# Side-chain changes in a minibinder against a tail chaperonin

A methionine on an exposed β-strand marks the middle of this site on a tail chaperonin from Bacillaceae. The design facing it is a 64-residue minibinder. All structures and outcomes here are computed, with no experimental check.

Target: MLIDPNLLDDKVKELPIEFETYEEEVDFKEQLRIWHEKHGHIFMQEISDVLFFFRALSKEELKIAQEVYNDDYERTEYICKTCVIEPIIEDYSLDIFAGVPEILCLSILEESGYTKAQKVKIMIARWEKYMEETENQLPLIIKEAFQDIPLSEIESWTMAKTAEYYVKAKWLLENIRGLKLLSEEEVQQ

Starting binder: GATTTVDVDPLDDGYARISVRYVDPDDGLDLSVIDVLKLLDDEDDDERIEEAIDYLKEYLEAVF

Folding the sequences together gives this model.
Amino acid sequence: MLIDPNLLDDKVKELPIEFETYEEEVDFKEQLRIWHEKHGHIFMQEISDVLFFFRALSKEELKIAQEVYNDDYERTEYICKTCVIEPIIEDYSLDIFAGVPEILCLSILEESGYTKAQKVKIMIARWEKYMEETENQLPLIIKEAFQDIPLSEIESWTMAKTAEYYVKAKWLLENIRGLKLLSEEEVQQ
Amino acid sequence: GATTTVDVDPLDDGYARISVRYVDPDDGLDLSVIDVLKLLDDEDDDERIEEAIDYLKEYLEAVF
Repeated sequence: MLIDPNLLDDKVKELPIEFETYEEEVDFKEQLRIWHEKHGHIFMQEISDVLFFFRALSKEELKIAQEVYNDDYERTEYICKTCVIEPIIEDYSLDIFAGVPEILCLSILEESGYTKAQKVKIMIARWEKYMEETENQLPLIIKEAFQDIPLSEIESWTMAKTAEYYVKAKWLLENIRGLKLLSEEEVQQ
Repeated sequence: GATTTVDVDPLDDGYARISVRYVDPDDGLDLSVIDVLKLLDDEDDDERIEEAIDYLKEYLEAVF
């Protein structure tokens, strides 16, 4: 897949989000909270002066993309439509600049961890460093306390719900199961 | 407690992916701002990366 370098921004960019009123700023921040609660980790990328907001592609969605779509363009469109939250584009071949779906698809796959095998070692090291922070351990701690909840569901939760269940999980693990969490960060800031 | 994390990863064909992640557990926010740039394999590549990181941080500061 060739990336058209003319679609990537040069080194000097204007800020892509400017609010004319306080009400616009509040509305945007509230939208981000809503998306985060529904989808979890949100990604934002500007391509050709358009801001794209997307979520990660799941392993099940990747399997569908690979098994149902043999054509590269149809597979790229599926991945973009599945993960892009805004803007909503009905037909990626007609309604958007050529080359943009390929950049989006690359970004979605990279952020979802579906890189080439020779890059897997780098991605593992990144995630190992990421997991050193207590905040990033929370879904696993919650899973240990509430084993009937699928980990994928826990990982889809908002940060607010994750924090709530972490507090419950910690109490249960320490007071009922007698387990001591080995490494904790202060929850108050 | 909001935190900001920067990741720079190489891609194929001389591109680099830059990701700045902003996490604010008090507001329930977890957002990454992403840029992909072409590296030229010259002495200025490090400066190009730092400028992109600064741009993405300004992006997040304008929102939050």

The binder's third strand pairs with the backbone of that methionine, Met44, and of target Ile42. Its helix lies alongside, reaching target Phe28 and Leu51. Each candidate is made from the running best, initially the starting binder, and compared with it.

## p.Ile34Leu

Binder Ile34, on the third strand, pairs with the target's Met44 backbone and rests against Phe43, Gln45 and Glu111. Leucine is predicted to diminish binding sharply, and no reliable pose emerges. Since size and hydrophobicity hardly differ, isoleucine's strand-friendly β-branched shape probably matters.

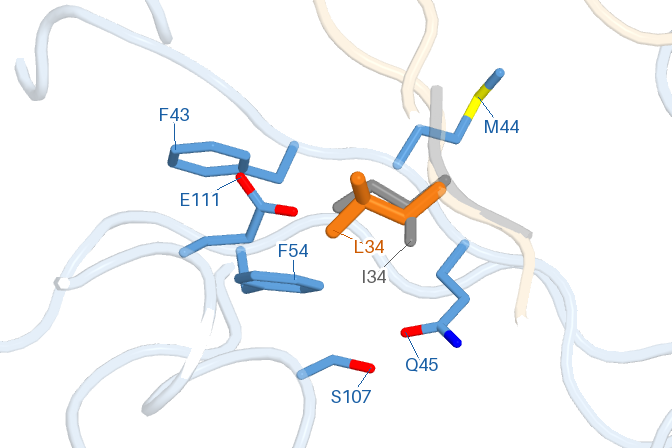
p.Ile34Leu overlaid on the earlier pose, with the old side chain gray, the new one orange and target residues, including Phe43, Met44 and Gln45, blue. Here and below, any dashes link polar atoms that lie close in one sampled model; the text follows the consensus of the predictions, so the two can differ.

## p.Glu51Asn

Glu51 sits in the binder's helix without a steady target partner. Predicted binding stays about level, so glutamate remains. Asparagine finds no partner either, which may explain the indifference. Elsewhere, binder Asp9 gains a salt bridge to target Lys119, while binder Arg17 loses its packing against target Glu111.

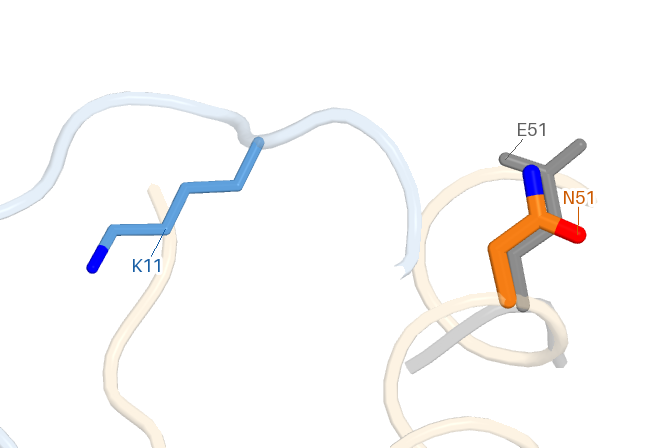
p.Glu51Asn shown with target Lys11.

## p.Val36Tyr + p.Phe64Leu

Third-strand Val36 touches target Leu8, and the binder's terminal Phe64 touches target Leu32. The pair is expected to help and becomes the running best.

Tyr36 lies against target Ser107 and Glu110 and hydrogen-bonds to Glu111, while Leu64 makes a backbone hydrogen bond with target Lys29. Binder Tyr59 also gains target Glu46 but loses Ile17. Tyrosine's reach and hydroxyl plausibly suit the polar helix opposite position 36, though neither change can be credited alone.

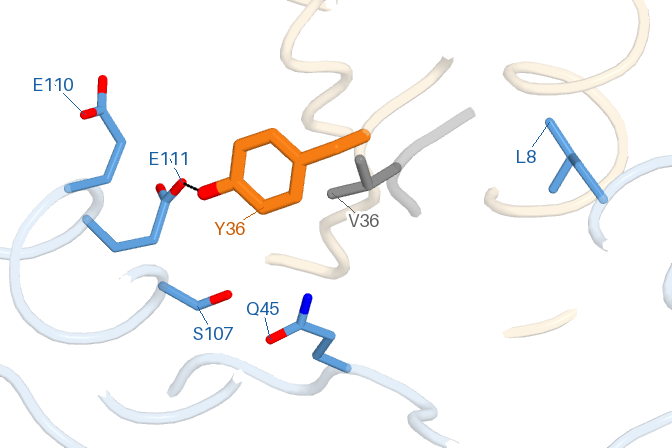
p.Val36Tyr with target Leu8, Ser107, Glu110 and Glu111.

## p.Leu29Asn + p.Asp35Trp

In the running best's third strand, Leu29 leans on target His36 and Asp35 has no consistent contact. This candidate is expected to hurt badly. It has no dependable pose; lost hydrophobic packing at 29 or added bulk at 35 could be responsible.

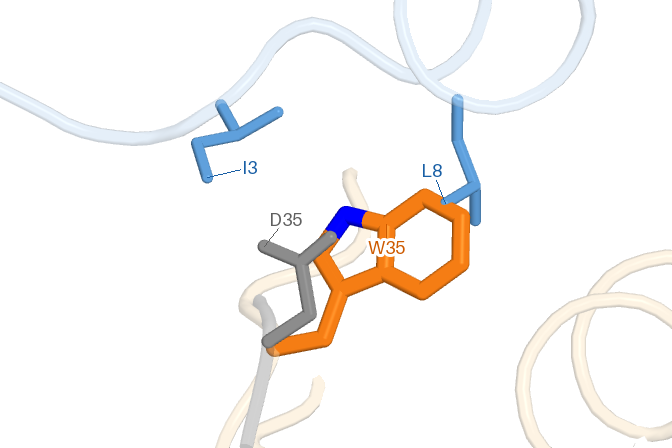
p.Asp35Trp overlaid on the earlier pose, with target Ile3 and Leu8.

## p.Tyr55Arg + p.Tyr59Ile

Both tyrosines of the binder's helix hydrogen-bond to target Glu46, and Tyr59 also contacts target Pro16, Met44 and Leu51. Predicted binding falls steeply, with no trustworthy placement. Removing both rings while adding a charge may disrupt this face, but this candidate alone cannot apportion blame.

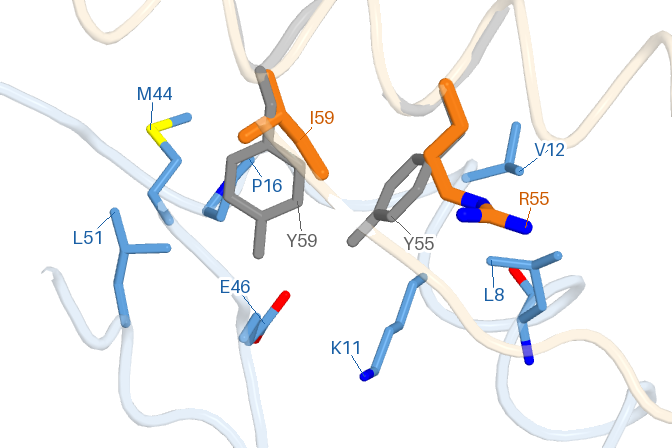
p.Tyr55Arg + p.Tyr59Ile overlaid on the earlier pose, with target Pro16, Met44, Glu46 and Leu51.

## p.Arg21Ser

Arg21, on the binder's second strand, lies against target His41 and hydrogen-bonds to it. Serine is predicted to diminish binding greatly, leaving the pose uncertain. It is probably too short to reach the histidine.

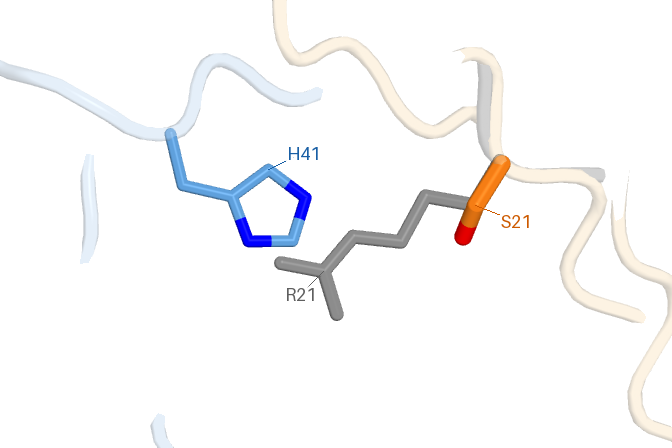
p.Arg21Ser overlaid on the earlier pose, with target His41.

## p.Asp27Val

Binder loop residue Asp27 forms a salt bridge with target Arg33. Valine is expected to make little difference and is not kept. It holds no steady contact, suggesting that this peripheral bridge contributes little.

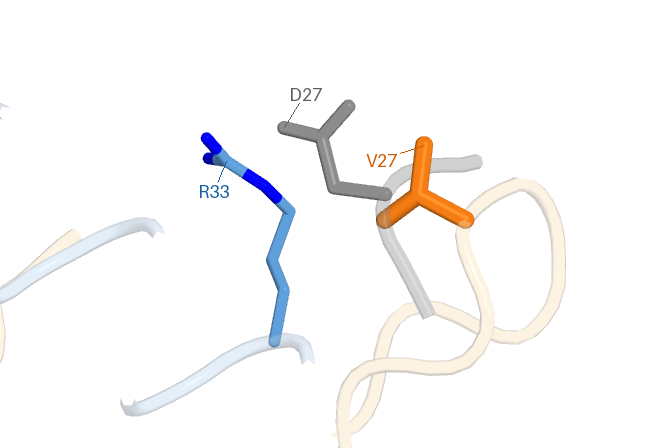
p.Asp27Val shown with target Arg33.

## p.Glu51Asp + p.Tyr59Trp

On the binder's helix, Glu51 lacks a regular partner, while Tyr59 meets target Pro16, Met44, Glu46 and Leu51. The prediction is essentially neutral, and the running best stands.

Asp51 remains unengaged. Trp59 adds target Leu15 and Gln45, but the pose shifts and the hydrogen bonds from binder positions 55 and 59 to target Glu46 disappear. A larger ring apparently offers no net benefit.

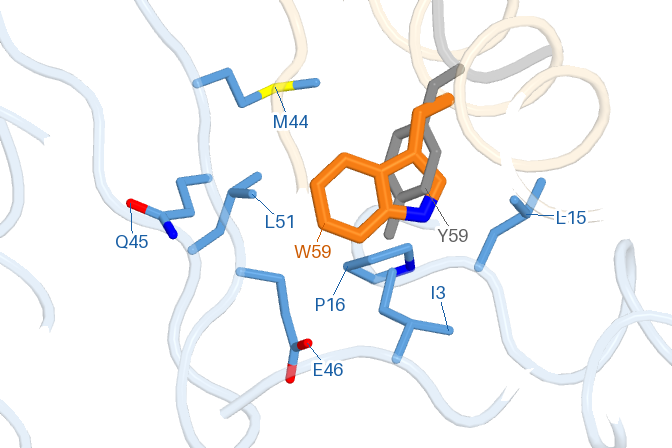
p.Tyr59Trp with target Leu15, Pro16, Met44, Gln45, Glu46 and Leu51.

## p.Asp12Gly + p.Leu29Lys

Binder Asp12 reaches from a loop to form a salt bridge with target Lys116, and Leu29 contacts target His36. Together the changes are expected to hurt severely. No convincing pose results. Glycine cannot make the bridge, and lysine may be unwelcome near target Arg33, so either could contribute.

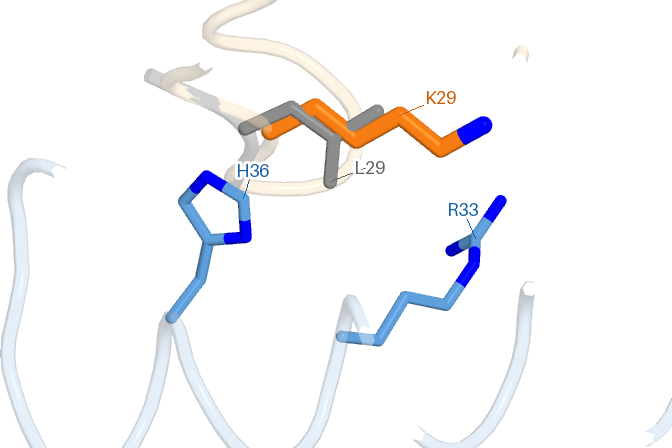
p.Leu29Lys overlaid on the earlier pose, with target Arg33 and His36.

## p.Arg17Tyr + p.Asp35Lys

Second-strand Arg17 pairs its charge with target Glu111, whereas binder Asp35 has no lasting contact. Predicted binding barely moves, and neither change is carried forward.

Tyr17 contacts target Glu110 and hydrogen-bonds to Glu111, and Lys35 bonds to the target backbone at Asp9 and Lys11. Binder Tyr36 and Tyr55 lose their hydrogen bonds, however, so gains and losses may cancel.

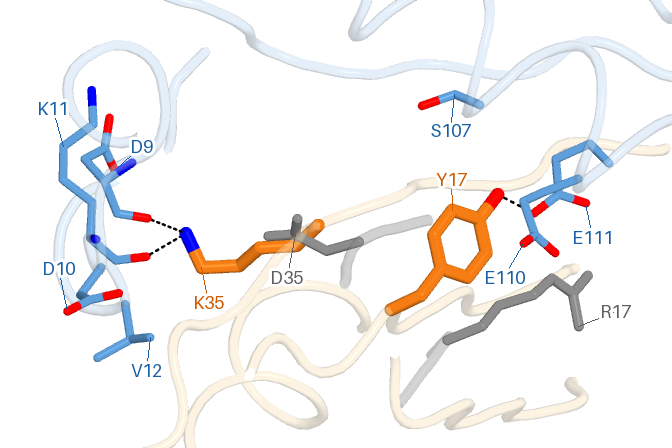
p.Arg17Tyr + p.Asp35Lys with target Asp9, Lys11, Glu110 and Glu111.

## p.Ser32Phe + p.Tyr55Trp

Binder Ser32, mid-strand, pairs with the target backbone at Ile42 and Met44, touches Phe43 and hydrogen-bonds to His41. Binder Tyr55 bonds to target Glu46. A large loss of binding is predicted, without a credible pose. Phenylalanine may crowd the paired strands, although tryptophan could also fit poorly.

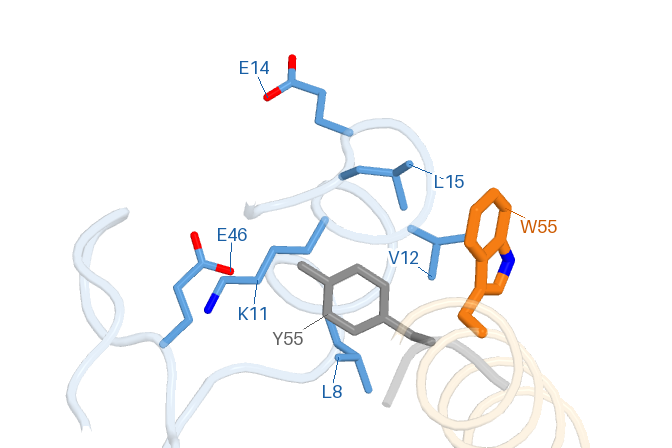
p.Tyr55Trp overlaid on the earlier pose, with target Glu14, Leu15 and Glu46.

## p.Tyr15Gly + p.Ile34Lys

Tyr15, on the binder's second strand, has no persistent target contact. Ile34 pairs with target Met44 and nestles against Gln45, Phe54 and Glu111. These changes are predicted to diminish binding heavily.

The binder docks differently, with Lys34 forming salt bridges to target Glu46 and Asp49 and Gly15 unengaged. Lysine probably suits the original niche poorly, and glycine may destabilize the sheet. New salt bridges alone need not signal progress.

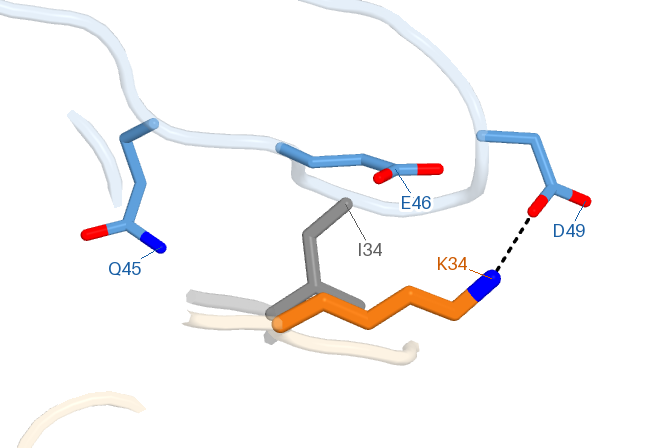
p.Ile34Lys with target Gln45, Glu46 and Asp49, the old binder overlaid on the new pose.

## p.Ala52Lys

Ala52, in the binder's helix, makes no steady target contact. Lysine is expected neither to help nor to hurt, so alanine stays. The longer side chain only grazes target Asp9, Asp10 and Lys11, and likely remains mostly in solvent.

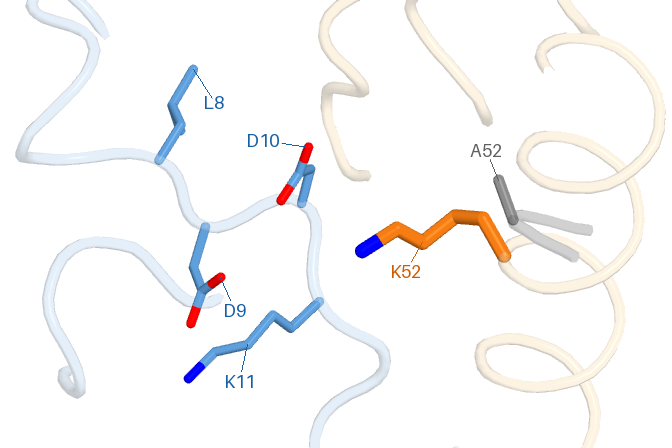
p.Ala52Lys with target Asp9, Asp10 and Lys11.

## p.Ser32Ile + p.Tyr55Met

Binder Ser32 hydrogen-bonds to target His41 within the strand pairing, and Tyr55 to target Glu46. Modelled binding drops far below the running best, and the placement is unreliable. Isoleucine favors strands but may be too bulky here, and neither replacement offers a hydroxyl.

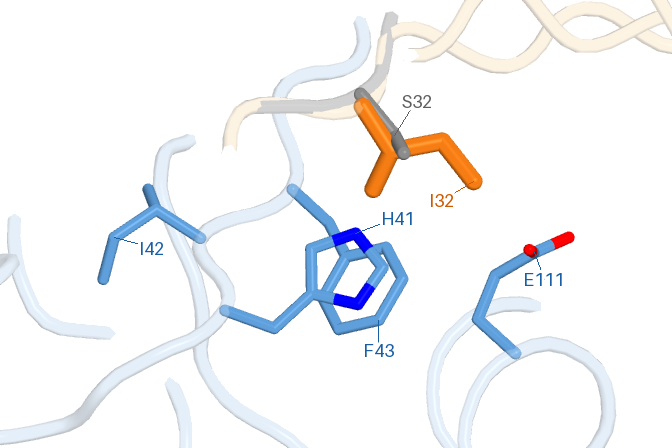
p.Ser32Ile overlaid on the earlier pose, with target His41, Ile42 and Phe43.

## p.Ser32Ile + p.Tyr55Glu

The same binder positions, partners of target His41 and Glu46, now receive isoleucine and glutamate. This combination is expected to hurt greatly, again with no settled pose. Glu55 could repel target Glu46, but Ser32 has only changed alongside Tyr55, so their effects remain entangled.

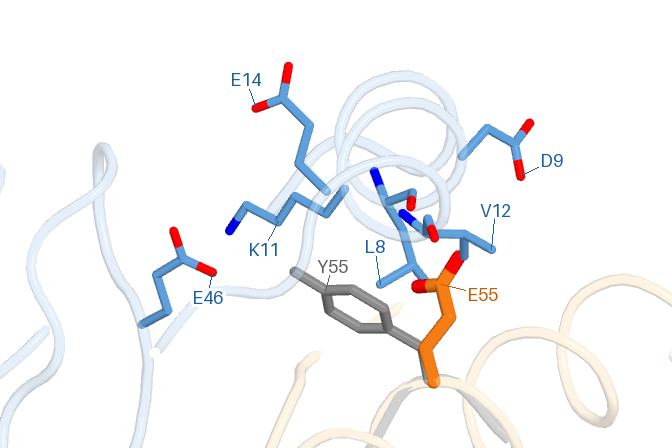
p.Tyr55Glu overlaid on the earlier pose, with target Lys11, Glu14 and Glu46.

## p.Tyr59Ile

Binder Tyr59 covers target Pro16, Met44 and Leu51 and hydrogen-bonds to Glu46. Isoleucine is predicted to boost binding, making this the running best.

Ile59 contacts only target Leu51, while binder Tyr55 now also packs against target Glu46. A compact hydrophobe may let the helix sit more comfortably, though the contacts do not fully explain the gain. The result also points to Arg55 as the liability in p.Tyr55Arg + p.Tyr59Ile.

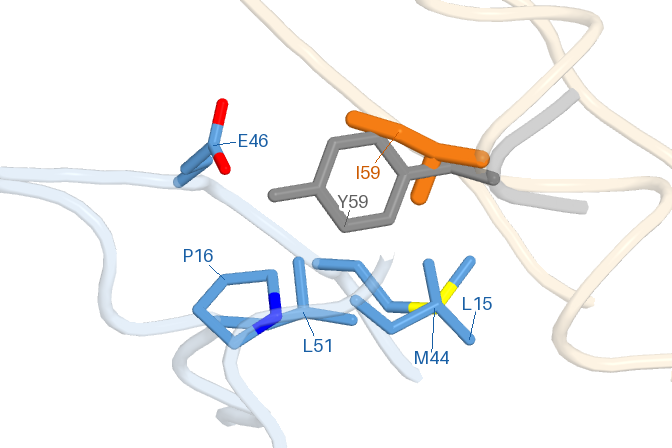
p.Tyr59Ile with target Pro16, Met44, Glu46 and Leu51.

## p.Leu11Lys

Leu11, on the binder's first strand, just brushes target Glu110. Lysine leaves predicted binding much the same and is not adopted. It forms a salt bridge with Glu110, perhaps offset by the contacts that binder Leu29 and Asp30 lose with target His36.

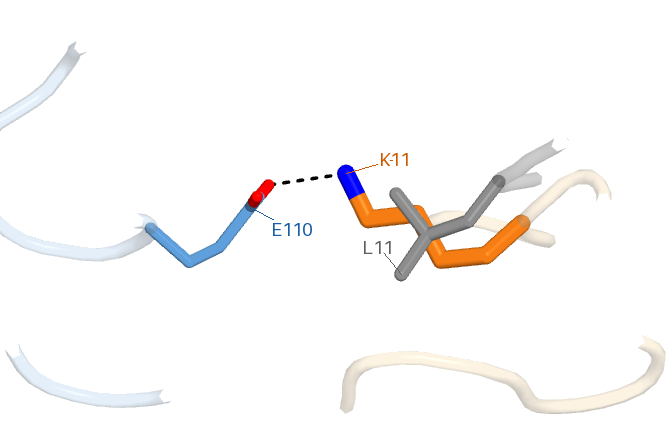
p.Leu11Lys shown with target Glu110.

## The design with p.Val36Tyr + p.Tyr59Ile + p.Phe64Leu

The best design overall carries these three changes and is predicted to bind far better than the start.

Final binder: GATTTVDVDPLDDGYARISVRYVDPDDGLDLSVIDYLKLLDDEDDDERIEEAIDYLKEILEAVL

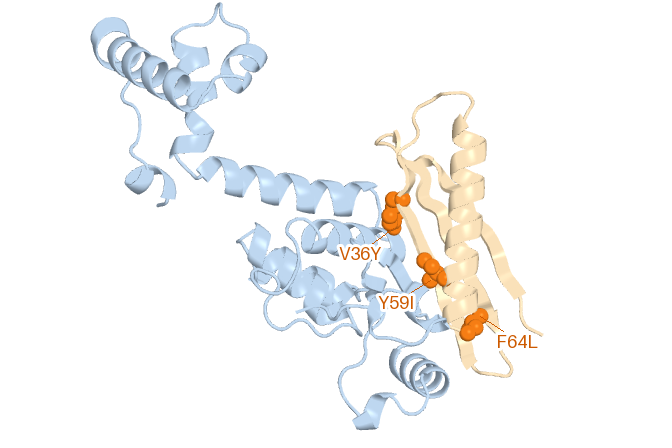
The final complex, with the target pale blue, the binder pale orange and the side chains that differ from the start as orange spheres.

## What this target wants

The predictions favor a binder strand, positions 30 to 34, paired with target Ile42 and Met44. They prefer β-branched Ile34 even to leucine, and a long hydrogen-bonding Arg21 against target His41. Small, polar Ser32 and hydrophobic Leu29 also look worth keeping on the binder, as does Asp12 opposite target Lys116, though that evidence comes from paired changes.

On the binder's helix, the models favor Tyr55 against target Glu46 and compact Ile59 against target Leu51. Binder Tyr36, facing target Ser107, Glu110 and Glu111, is favored together with Leu64.

The predictions argue against arginine at binder position 55 and, less directly, against bulk at 32, charge at 34 and polar residues at 29. Trading peripheral charges at 11, 27, 51 or 52 is expected to achieve little.